Biochemist: The target is a TlpA family protein disulfide reductase from Pseudomonadota: MFLCRRAAVAVFWCLSATASVTFAAEQALKPVGDEWVEEVSFSLDNLSGEKRALEDFAGKVLLVNFWATWCRPCVKELPSIEEVKARLGSDVFDVVAINVGEDSSQIEEFLSKRLGGPLALEVLLDENLVAAKSWKVRAVPTTYIVDKKGKIKFVATGEADFSHEDVVKTIQSLIVID

The starting antibody Fv, numbered sequentially along each chain, heavy (HC) and light (LC), is: VH: QVQLQESGPGLVKPSETLSLTCTVSGFSLSRYPLHWVRQAPGKGLEWLGVIRSRGKTYYNTPFTSRLTISVDTSKNQFSLKLSSVTAADTAVYYCARGKRYYFDHWGQGTLVTVSS VL: EIVLTQSPDFQSVTPKEKVTITCRASQSRISYLHWYQQKPDQSPKLLIKHATTLESGIPSRFSGSGSGTDFTLTINSLEAEDAATYYCQQQNYKLSTFGQGTKLEIK

Co-folded model of the target and the binder:
């Protein structure tokens, strides 16, 4: 955009500034492309040794977060994920936190010593990186929103605030779809 | 419907091995942590141990040398063996299914008496 | 080892009263504490999971609260059928323990 004279530029500048701010307010959740047409799945143990599969969450919108204890951005975003679980968690929405590559002892020690106790989230163990590979996770944190039929609809790559109202509204839009 | 049922001898002699079986139905026992809990007459609940997925076991500290928990998936059963029993091991024994560190379903319990 | 100490050991109670049972953990714990009810000659029954979450099918007069080392089971407006022994339970990842129990009897 080419700038006009200073007096005219002041008025013109105000209009341009509002457009730029709009682009900077993009939400963290991005719609997924056609590469996710095929079904994904997981079958992983949680920390207490119970096996959990994606099918166990049929009929619910599911937030699927991939994280690790050594990943500072992962740990920094966990409180916002706990918050959205607390606000929306029900028979129609749930959350799983899939730990990539660590065993239960590593995770349990981290939770006890670094976080002062358990997460208010169900933690699943992807010790052999099977789910991470199948879900095409290239870096942590990566978070997917899965609809009631088990289809990935949205992804967030990198740290995000999942308690932000734009994110909450996106999740709610999937909850109300039959 | 989820069900657990304990079975085994009601009387065991001192120094012998107490052996119990829990038969399950309504769920795949390979998908859940499986626990044993006991209750001496007139006393409180005492957790004995757990077998998790892939066979990992954890036993309550007083029992680490005497207790074995195992699974037979082909029979939908998991078992408890407690060696070298004494009168102090007289109790009602419960099997229970675990979820996220709590026990959502319990067997009816079976009384085992240790007496000569 | 984490020790759970319940209080009181025994309480004689009147129907419709509010009853409070406490459980103190010997070490700091959050969100892993659970409550069970056991009626005479019956198996224990899960009431409250993760300190505050009511199990499906349990009457709303039961509630749980607390965090860290101090936890509370509350029965609002006690009913005669609530005469039972109550246990708190935790699992610190590998090992589980129960409190010693609190017996409630109806006056």
């Amino acid at each position: 955009m080419f700038l006009c004279r200073r007096a005219a530029v002041a008025v013109f500048w105000c209009l341009s500034a509002t457009a730029s701010v709009t682009f900077a307010a993009e939400q963290a959740l991005k719609p997924v492309g056609d590469e996710w047409v095929e079904e994904v799945s997981f079958s992983l143990d949680n920390l207490s040794g119970e096996k959990r599969a994606l099918e166990d969450f049929a009929g619910k919108v599911l937030l699927v977060n991939f994280w690790a204890t050594w990943c500072r951005p992962c740990v920094k975003e966990l409180p916002s994920i706990e918050e959205v679980k607390a606000r929306l968690g029900s028979d129609v929405f749930d959350v799983v936190a899939i730990n990539v590559g660590e065993d239960s002892s590593q995770i349990e020690e981290f939770l006890s010593k670094r976080l002062g106790g358990p997460l208010a989230l169900e933690v699943l163990l992807d010790e052999n990186l099977v789910a991470a590979k199948s879900w095409k996770v290239r870096a942590v944190p990566t978070t997917y929103i899965v609809d009631k039929k088990g289809k990935i609809k949205f992804v967030a790559t990198g740290e995000a605030d999942f308690s932000h109202e734009d994110v909450v509204k996106t999740i709610q839009s999937l909850i109300v779809i039959d | 419907q989820v069900q657990l049922q304990e079975s085994g001898p009601g009387l065991v002699k001192p120094s012998e091995t107490l052996s119990l079986t829990c038969t399950v139905s309504g769920f795949s026992l390979s998908r859940y942590p499986l626990h044993w809990v006991r209750q001496a007459p007139g006393k409180g609940l005492e957790w004995l141990g757990v077998i998790r997925s892939r066979g990992k076991t954890y036993y309550n500290t007083p029992f680490t040398s005497r207790l074995t928990i195992s699974v037979d998936t082909s029979k939908n059963q998991f078992s408890l063996k407690l060696s070298s029993v004494t009168a102090a091991d007289t109790a009602v024994y419960y099997c229970a299914r675990g979820k996220r560190y709590y026990f959502d379903h319990w067997g009816q319990g079976t009384l085992v008496t240790v007496s000569s | 080892e984490i020790v759970l100490t319940q209080s009181p050991d025994f309480q004689s109670v009147t129907p419709k009263e509010k009853v409070t049972i406490t459980c103190r953990a010997s070490q700091s714990r959050i969100s892993y504490l659970h409550w069970y009810q056991q009626k005479p000659d019956q198996s224990p029954k899960l009431l409250i999971k993760h300190a505050t979450t009511l199990e499906s099918g349990i009457p709303s007069r039961f509630s749980g609260s607390g965090s860290g080392t101090d936890f509370t089971l509350t029965i609002n407006s006690l009913e005669a059928e609530d005469a039972a022994t109550y246990y708190c339970q935790q699992q610190n990842y590998k090992l589980s323990t129960f409190g010693q129990g609190t017996k409630l009897e109806i006056k």

Structural biologist: Every structure and binding outcome here is computed rather than measured.

Biochemist: In the first round, does HC S53L disrupt association with the target?

Structural biologist: Yes, predicted association is badly disrupted, so the starting design remains our reference. HC Ser53, in CDR-H2, hydrogen-bonds to target Asp45. Leucine rests against target Asp45 and Lys51 but offers the carboxylate no donor, which probably explains the loss.

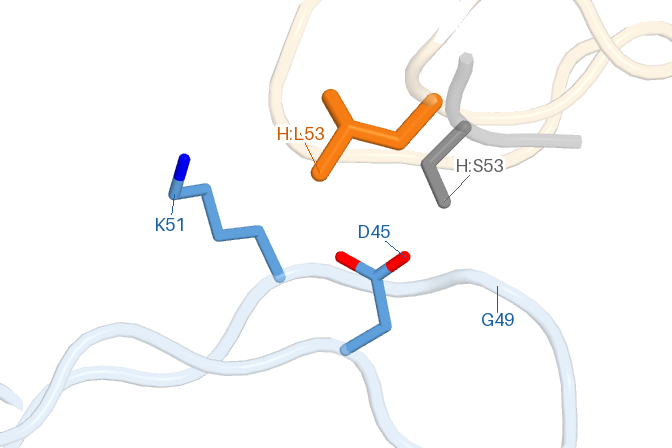
HC S53L, with the old side chain gray, the new one orange, and target Asp45, Gly49 and Lys51 blue. Dashes in these pictures mark polar contacts in a single prediction; a bond that most other predictions lack is treated as absent in the text.

Biochemist: What would you expect HC R54K with LC N92R to do to binding?

Structural biologist: Probably strengthen it, and the pair becomes the reference. HC Lys54 keeps arginine's salt bridge to target Glu127 and adds one to Asp45. In CDR-L3, LC Asn92 has no steady contact, whereas arginine hydrogen-bonds to the target Gly116 backbone. LC Arg29 also engages target residues 115 to 117. Either mutation could be responsible.

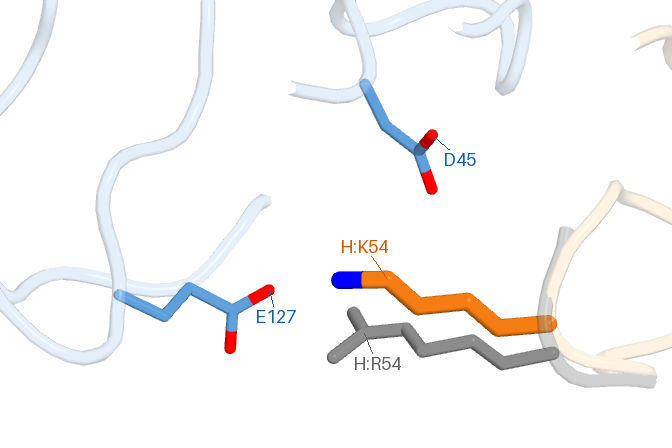
HC R54K with target Asp45 and Glu127.

Biochemist: True or false: HC R52W with HC Y58Q would boost affinity.

Structural biologist: False; predicted affinity falls sharply, and neither is kept. Tryptophan still lies against target Ser48 and Gly49 but lacks HC Arg52's hydrogen bond to the target Leu47 backbone. HC Ser53 and Lys54 each lose a polar contact, suggesting the ring disturbs CDR-H2. HC position 58 has no steady contact either way, though it may contribute indirectly.

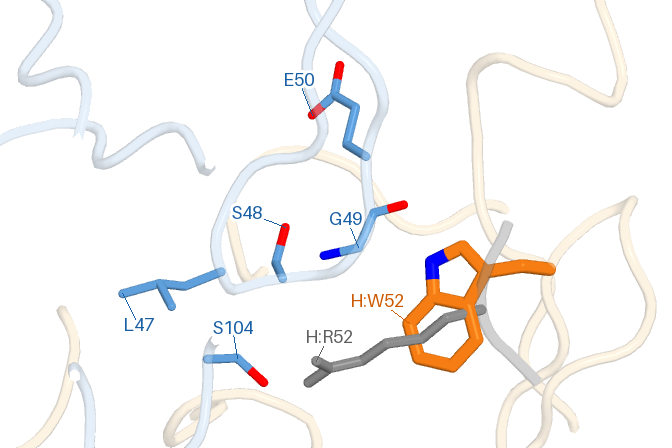
HC R52W with target Leu47, Ser48 and Gly49.

Biochemist: Relative to the reference, is HC Y101P with LC R29L tighter or looser?

Structural biologist: Far looser in the prediction, so both are dropped. HC Tyr101, in CDR-H3, covers target Leu47 and Ser48, while LC Arg29, in CDR-L1, hydrogen-bonds to the target Leu115 backbone. Removing a ring and a donor might undo both patches, but the variant cannot be placed reliably enough to tell.

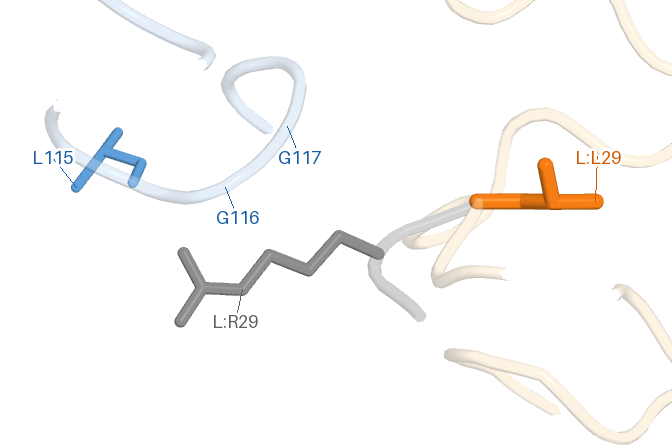
LC R29L, overlaid on the reference pose, with target Leu115, Gly116 and Gly117.

Biochemist: Does HC R52K with HC Y58F disrupt association?

Structural biologist: Yes, modelled association weakens, and the reference stands. Lysine reproduces arginine's contacts with target Leu47, Ser48 and Gly49, and HC position 58 still has no steady partner. The cost may lie elsewhere: HC Lys54 loses its bridge to target Glu127, and LC Tyr32 its bond to the target Leu119 backbone.

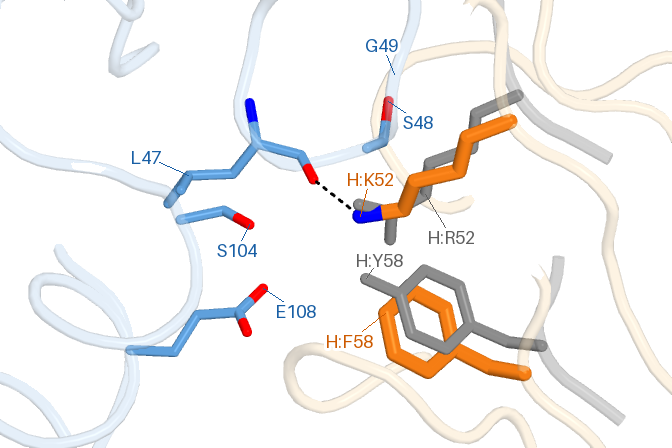
HC R52K and Y58F with target Leu47, Ser48, Gly49, Ser104 and Glu108.

Biochemist: What should HC P33A do to binding, if anything?

Structural biologist: Probably weaken it greatly, so proline stays. HC Pro33, in CDR-H1, fits against target Gly49 and Glu50, whereas alanine only grazes Ser48 and Gly49. The ring likely supplies both a close fit and a stiffer loop.

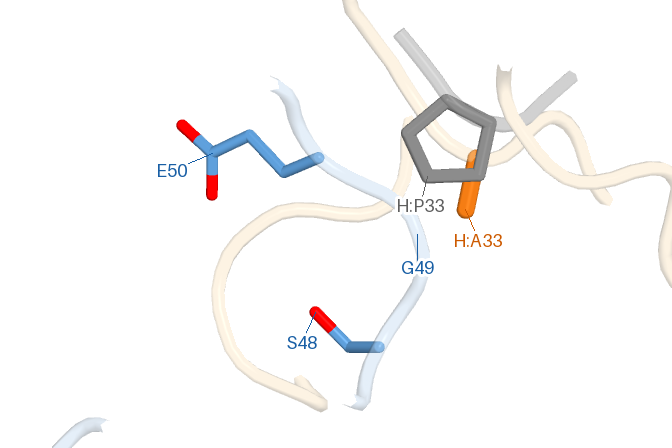
HC P33A with target Ser48, Gly49 and Glu50.

Biochemist: True or false: LC Y93G would raise affinity.

Structural biologist: False; computed affinity goes down, and tyrosine is retained. LC Tyr93 spans target Leu47, Glu108 and Pro118, three separate stretches of the chain. Glycine hardly reaches Glu108, and LC Arg29 loses its bond to target Leu115. The missing aromatic surface is a plausible cause.

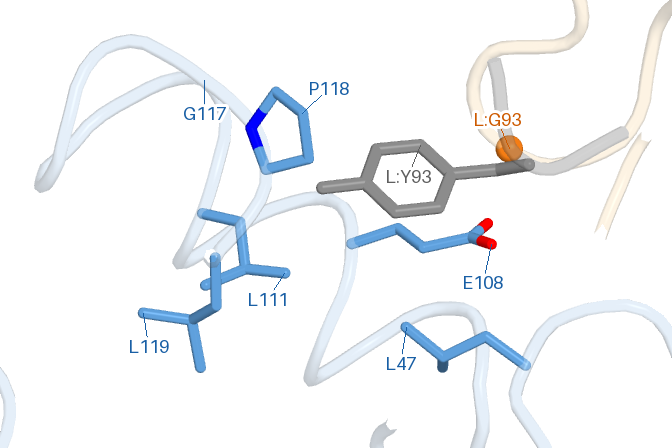
LC Y93G with target Leu47, Glu108 and Pro118.

Biochemist: Is the HC S53Q variant tighter or looser than the reference?

Structural biologist: Looser, by prediction, so serine stays. Glutamine touches target Asp45 but makes neither of serine's hydrogen bonds, to Asp45 and the Gly49 backbone. HC Lys54 also loses its bridge to that aspartate. Polarity alone seems insufficient without suitable geometry.

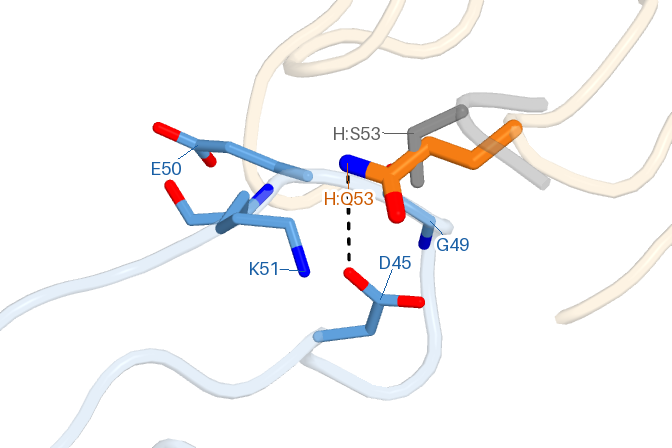
HC S53Q with target Asp45, Gly49, Glu50 and Lys51.

Biochemist: Does HC R31F disrupt association?

Structural biologist: Yes, severely in the prediction, and it is discarded. HC Arg31, in CDR-H1, lies along target Lys51, pairing backbone to backbone, and in the starting design also forms a salt bridge with target Asp56. Phenylalanine may suit this charged patch poorly, but its complex is too uncertain to assign contacts.

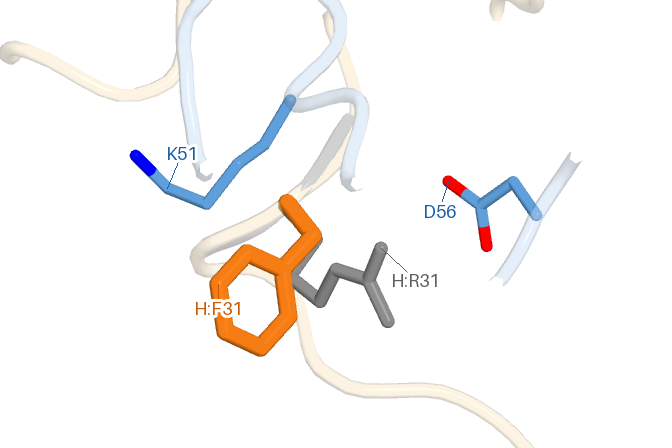
HC R31F, overlaid on the reference pose, with target Lys51 and Asp56.

Biochemist: How would you expect HC K99Y to affect binding?

Structural biologist: It probably weakens it, so lysine remains. Both side chains lean on target Glu50 from CDR-H3, but tyrosine removes a positive charge near that acid. HC Tyr32, HC Arg100 and LC Arg29 also lose contacts, so the ring may unsettle the wider fit.

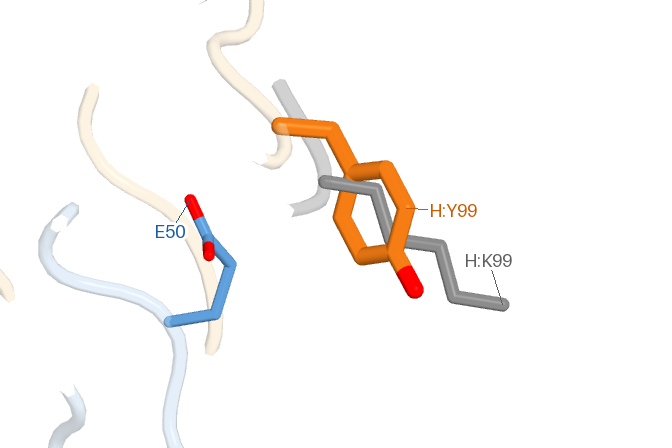
HC K99Y with target Glu50.

Biochemist: True or false: LC S31Y would boost affinity.

Structural biologist: True, predicted affinity goes up, making this the reference. LC Ser31, in CDR-L1, only brushes target Pro118 and Leu119. Tyrosine settles against both and Ala120, and covering this nonpolar loop probably drives the gain. Elsewhere, LC Lys94 gains a hydrogen bond to target Ser104, while HC Arg52 lets go of target Leu47 and Ser48.

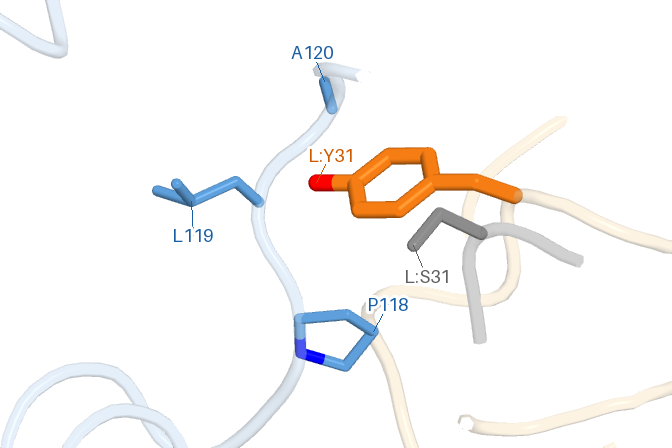
LC S31Y with target Pro118, Leu119 and Ala120.

Biochemist: Against that reference, is HC R100D with LC Y93F tighter or looser?

Structural biologist: Looser, as modelled, and neither carries forward. HC Asp100 keeps the backbone hydrogen bond to target Glu50, but trades arginine's contact with like-charged target Arg52 for possible repulsion from target Glu122. LC Phe93 retains most of tyrosine's packing, losing target Leu47 and adding Gly117. This round cannot separate their effects.

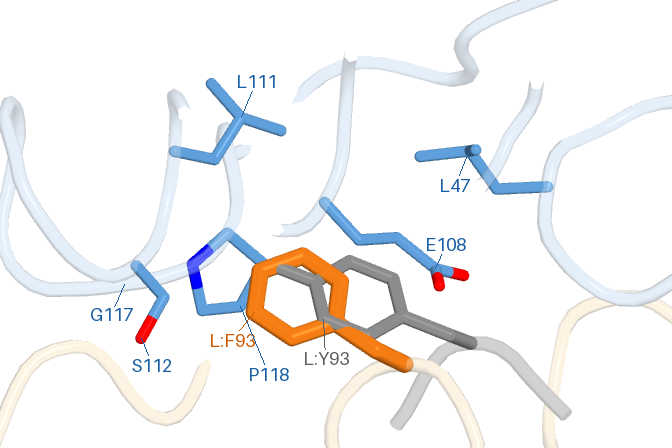
LC Y93F with target Leu47, Glu108, Leu111, Gly117 and Pro118.

Biochemist: Does HC R52T disrupt association?

Structural biologist: No, predicted association is promoted, and threonine joins the reference. It gives up the salt bridge HC Arg52 now makes with target Asp45 but stays against Gly49. HC Ser53 gains a backbone-to-backbone bond with target Gly49, and HC Tyr101 a bond to the target Ser48 backbone. A compact residue may let its neighbours seat better.

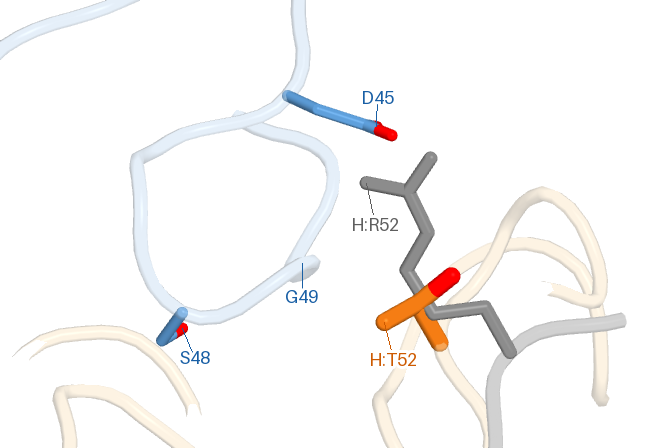
HC R52T with target Asp45, Ser48 and Gly49.

Biochemist: What do you expect from HC K54R with LC R92N?

Structural biologist: Probably weaker binding, so this return to the starting residues is dropped. HC Lys54 now simply touches target Asp45, whereas arginine forms salt bridges with Asp45 and Glu127. Either residue at LC position 92 meets target Pro118. HC Tyr101 loses its bond to target Ser48, but given the added bridges, the contacts do not readily explain the result.

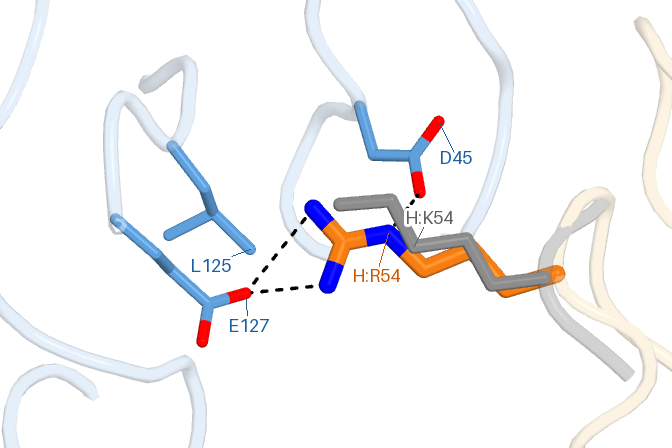
HC K54R with target Asp45, Leu125 and Glu127.

Biochemist: True or false: HC T52Y would increase affinity.

Structural biologist: False; expected affinity drops, and threonine stays. Tyrosine reaches beyond target Gly49 to touch Ser48 and hydrogen-bond to the Leu47 backbone. However, HC Ser53 loses its bonds to target Asp45 and Gly49, so the added bulk seems to come at its neighbour's expense.

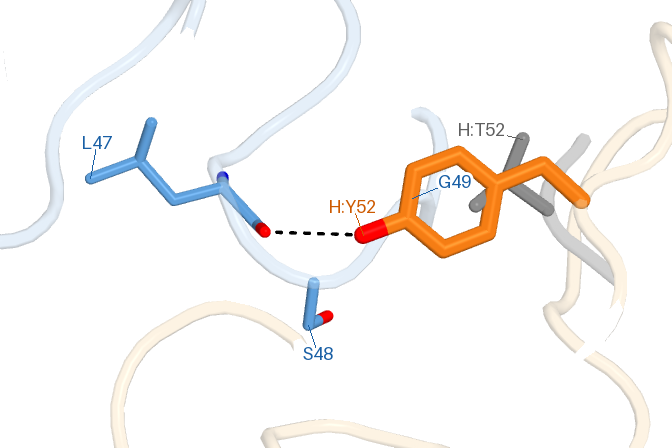
HC T52Y with target Leu47, Ser48 and Gly49.

Biochemist: Is HC Y101L with LC Y93H tighter or looser than the reference?

Structural biologist: Much looser in the prediction, so both tyrosines remain. HC Leu101 still touches target Ser48 but loses the bond to its backbone and the contact with Asn46. LC His93 hydrogen-bonds to target Glu108 while leaving Leu47 and Pro118. The whole binder shifts, suggesting that one or both tyrosines help set its orientation.

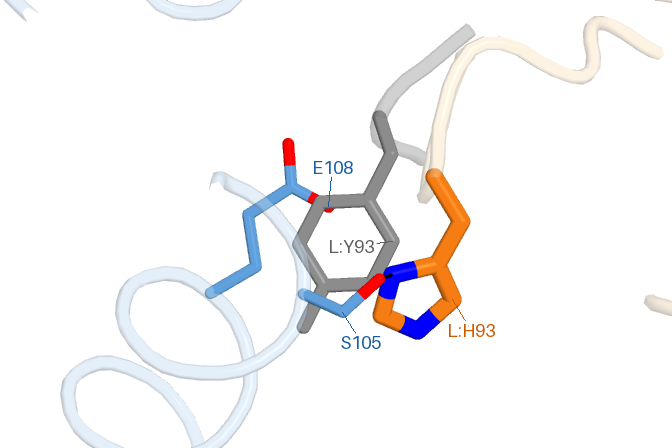
LC Y93H, with the old binder overlaid on the new pose, beside target Ser105 and Glu108.

Biochemist: Does HC S53H disrupt association?

Structural biologist: No, predicted association is about the same, and the reference is unchanged. Histidine loses serine's bonds to target Gly49 but keeps a hydrogen bond to Asp45. Leucine and glutamine both lack that bond, so it appears to be what matters here.

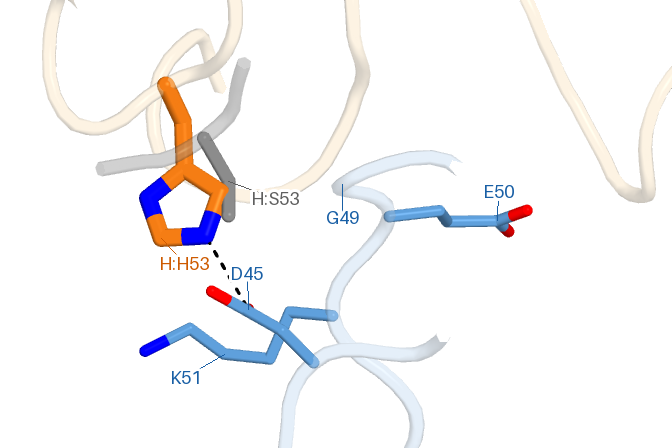
HC S53H with target Asp45, Gly49, Glu50 and Lys51.

Biochemist: Which design comes out best overall?

Structural biologist: The one carrying HC R52T, HC R54K, LC S31Y and LC N92R. It has a confidently modelled interface and is predicted to bind far better than the start: VH: QVQLQESGPGLVKPSETLSLTCTVSGFSLSRYPLHWVRQAPGKGLEWLGVITSKGKTYYNTPFTSRLTISVDTSKNQFSLKLSSVTAADTAVYYCARGKRYYFDHWGQGTLVTVSS VL: EIVLTQSPDFQSVTPKEKVTITCRASQSRIYYLHWYQQKPDQSPKLLIKHATTLESGIPSRFSGSGSGTDFTLTINSLEAEDAATYYCQQQRYKLSTFGQGTKLEIK

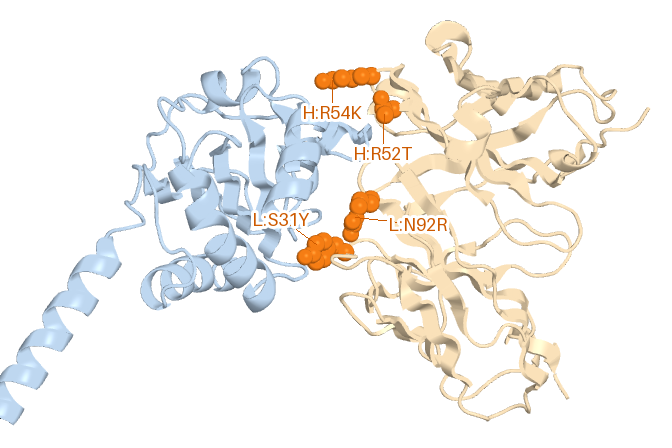
The final complex, with the target pale blue, the binder pale orange and the mutated side chains as orange spheres.

Biochemist: What does this target want from a binder?

Structural biologist: Along target Asp45 to Lys51, the predictions favor a close fit with well-placed hydrogen bonds. That means arginine at HC 31, proline at HC 33, compact threonine at HC 52, and a partner for target Asp45 at HC 53, either serine or histidine. Lysine is preferred to tyrosine at HC 99, beside target Glu50.

Around target Pro118, they favor aromatic cover, with LC Tyr31 on the nonpolar loop and LC Tyr93 reaching across to target Leu47 and Glu108. HC Lys54 and LC Arg92 are favored as a pair. Keeping HC Arg100, HC Tyr101 and LC Arg29 also looks sensible, though that evidence comes only from double mutations.

The predictions argue against large rings at HC 52, phenylalanine at HC 31, side chains at HC 53 that cannot bond to the aspartate, and trimming HC Pro33 or LC Tyr93. A mutation that adds contacts of its own can still lower predicted affinity, so check what its neighbours lose.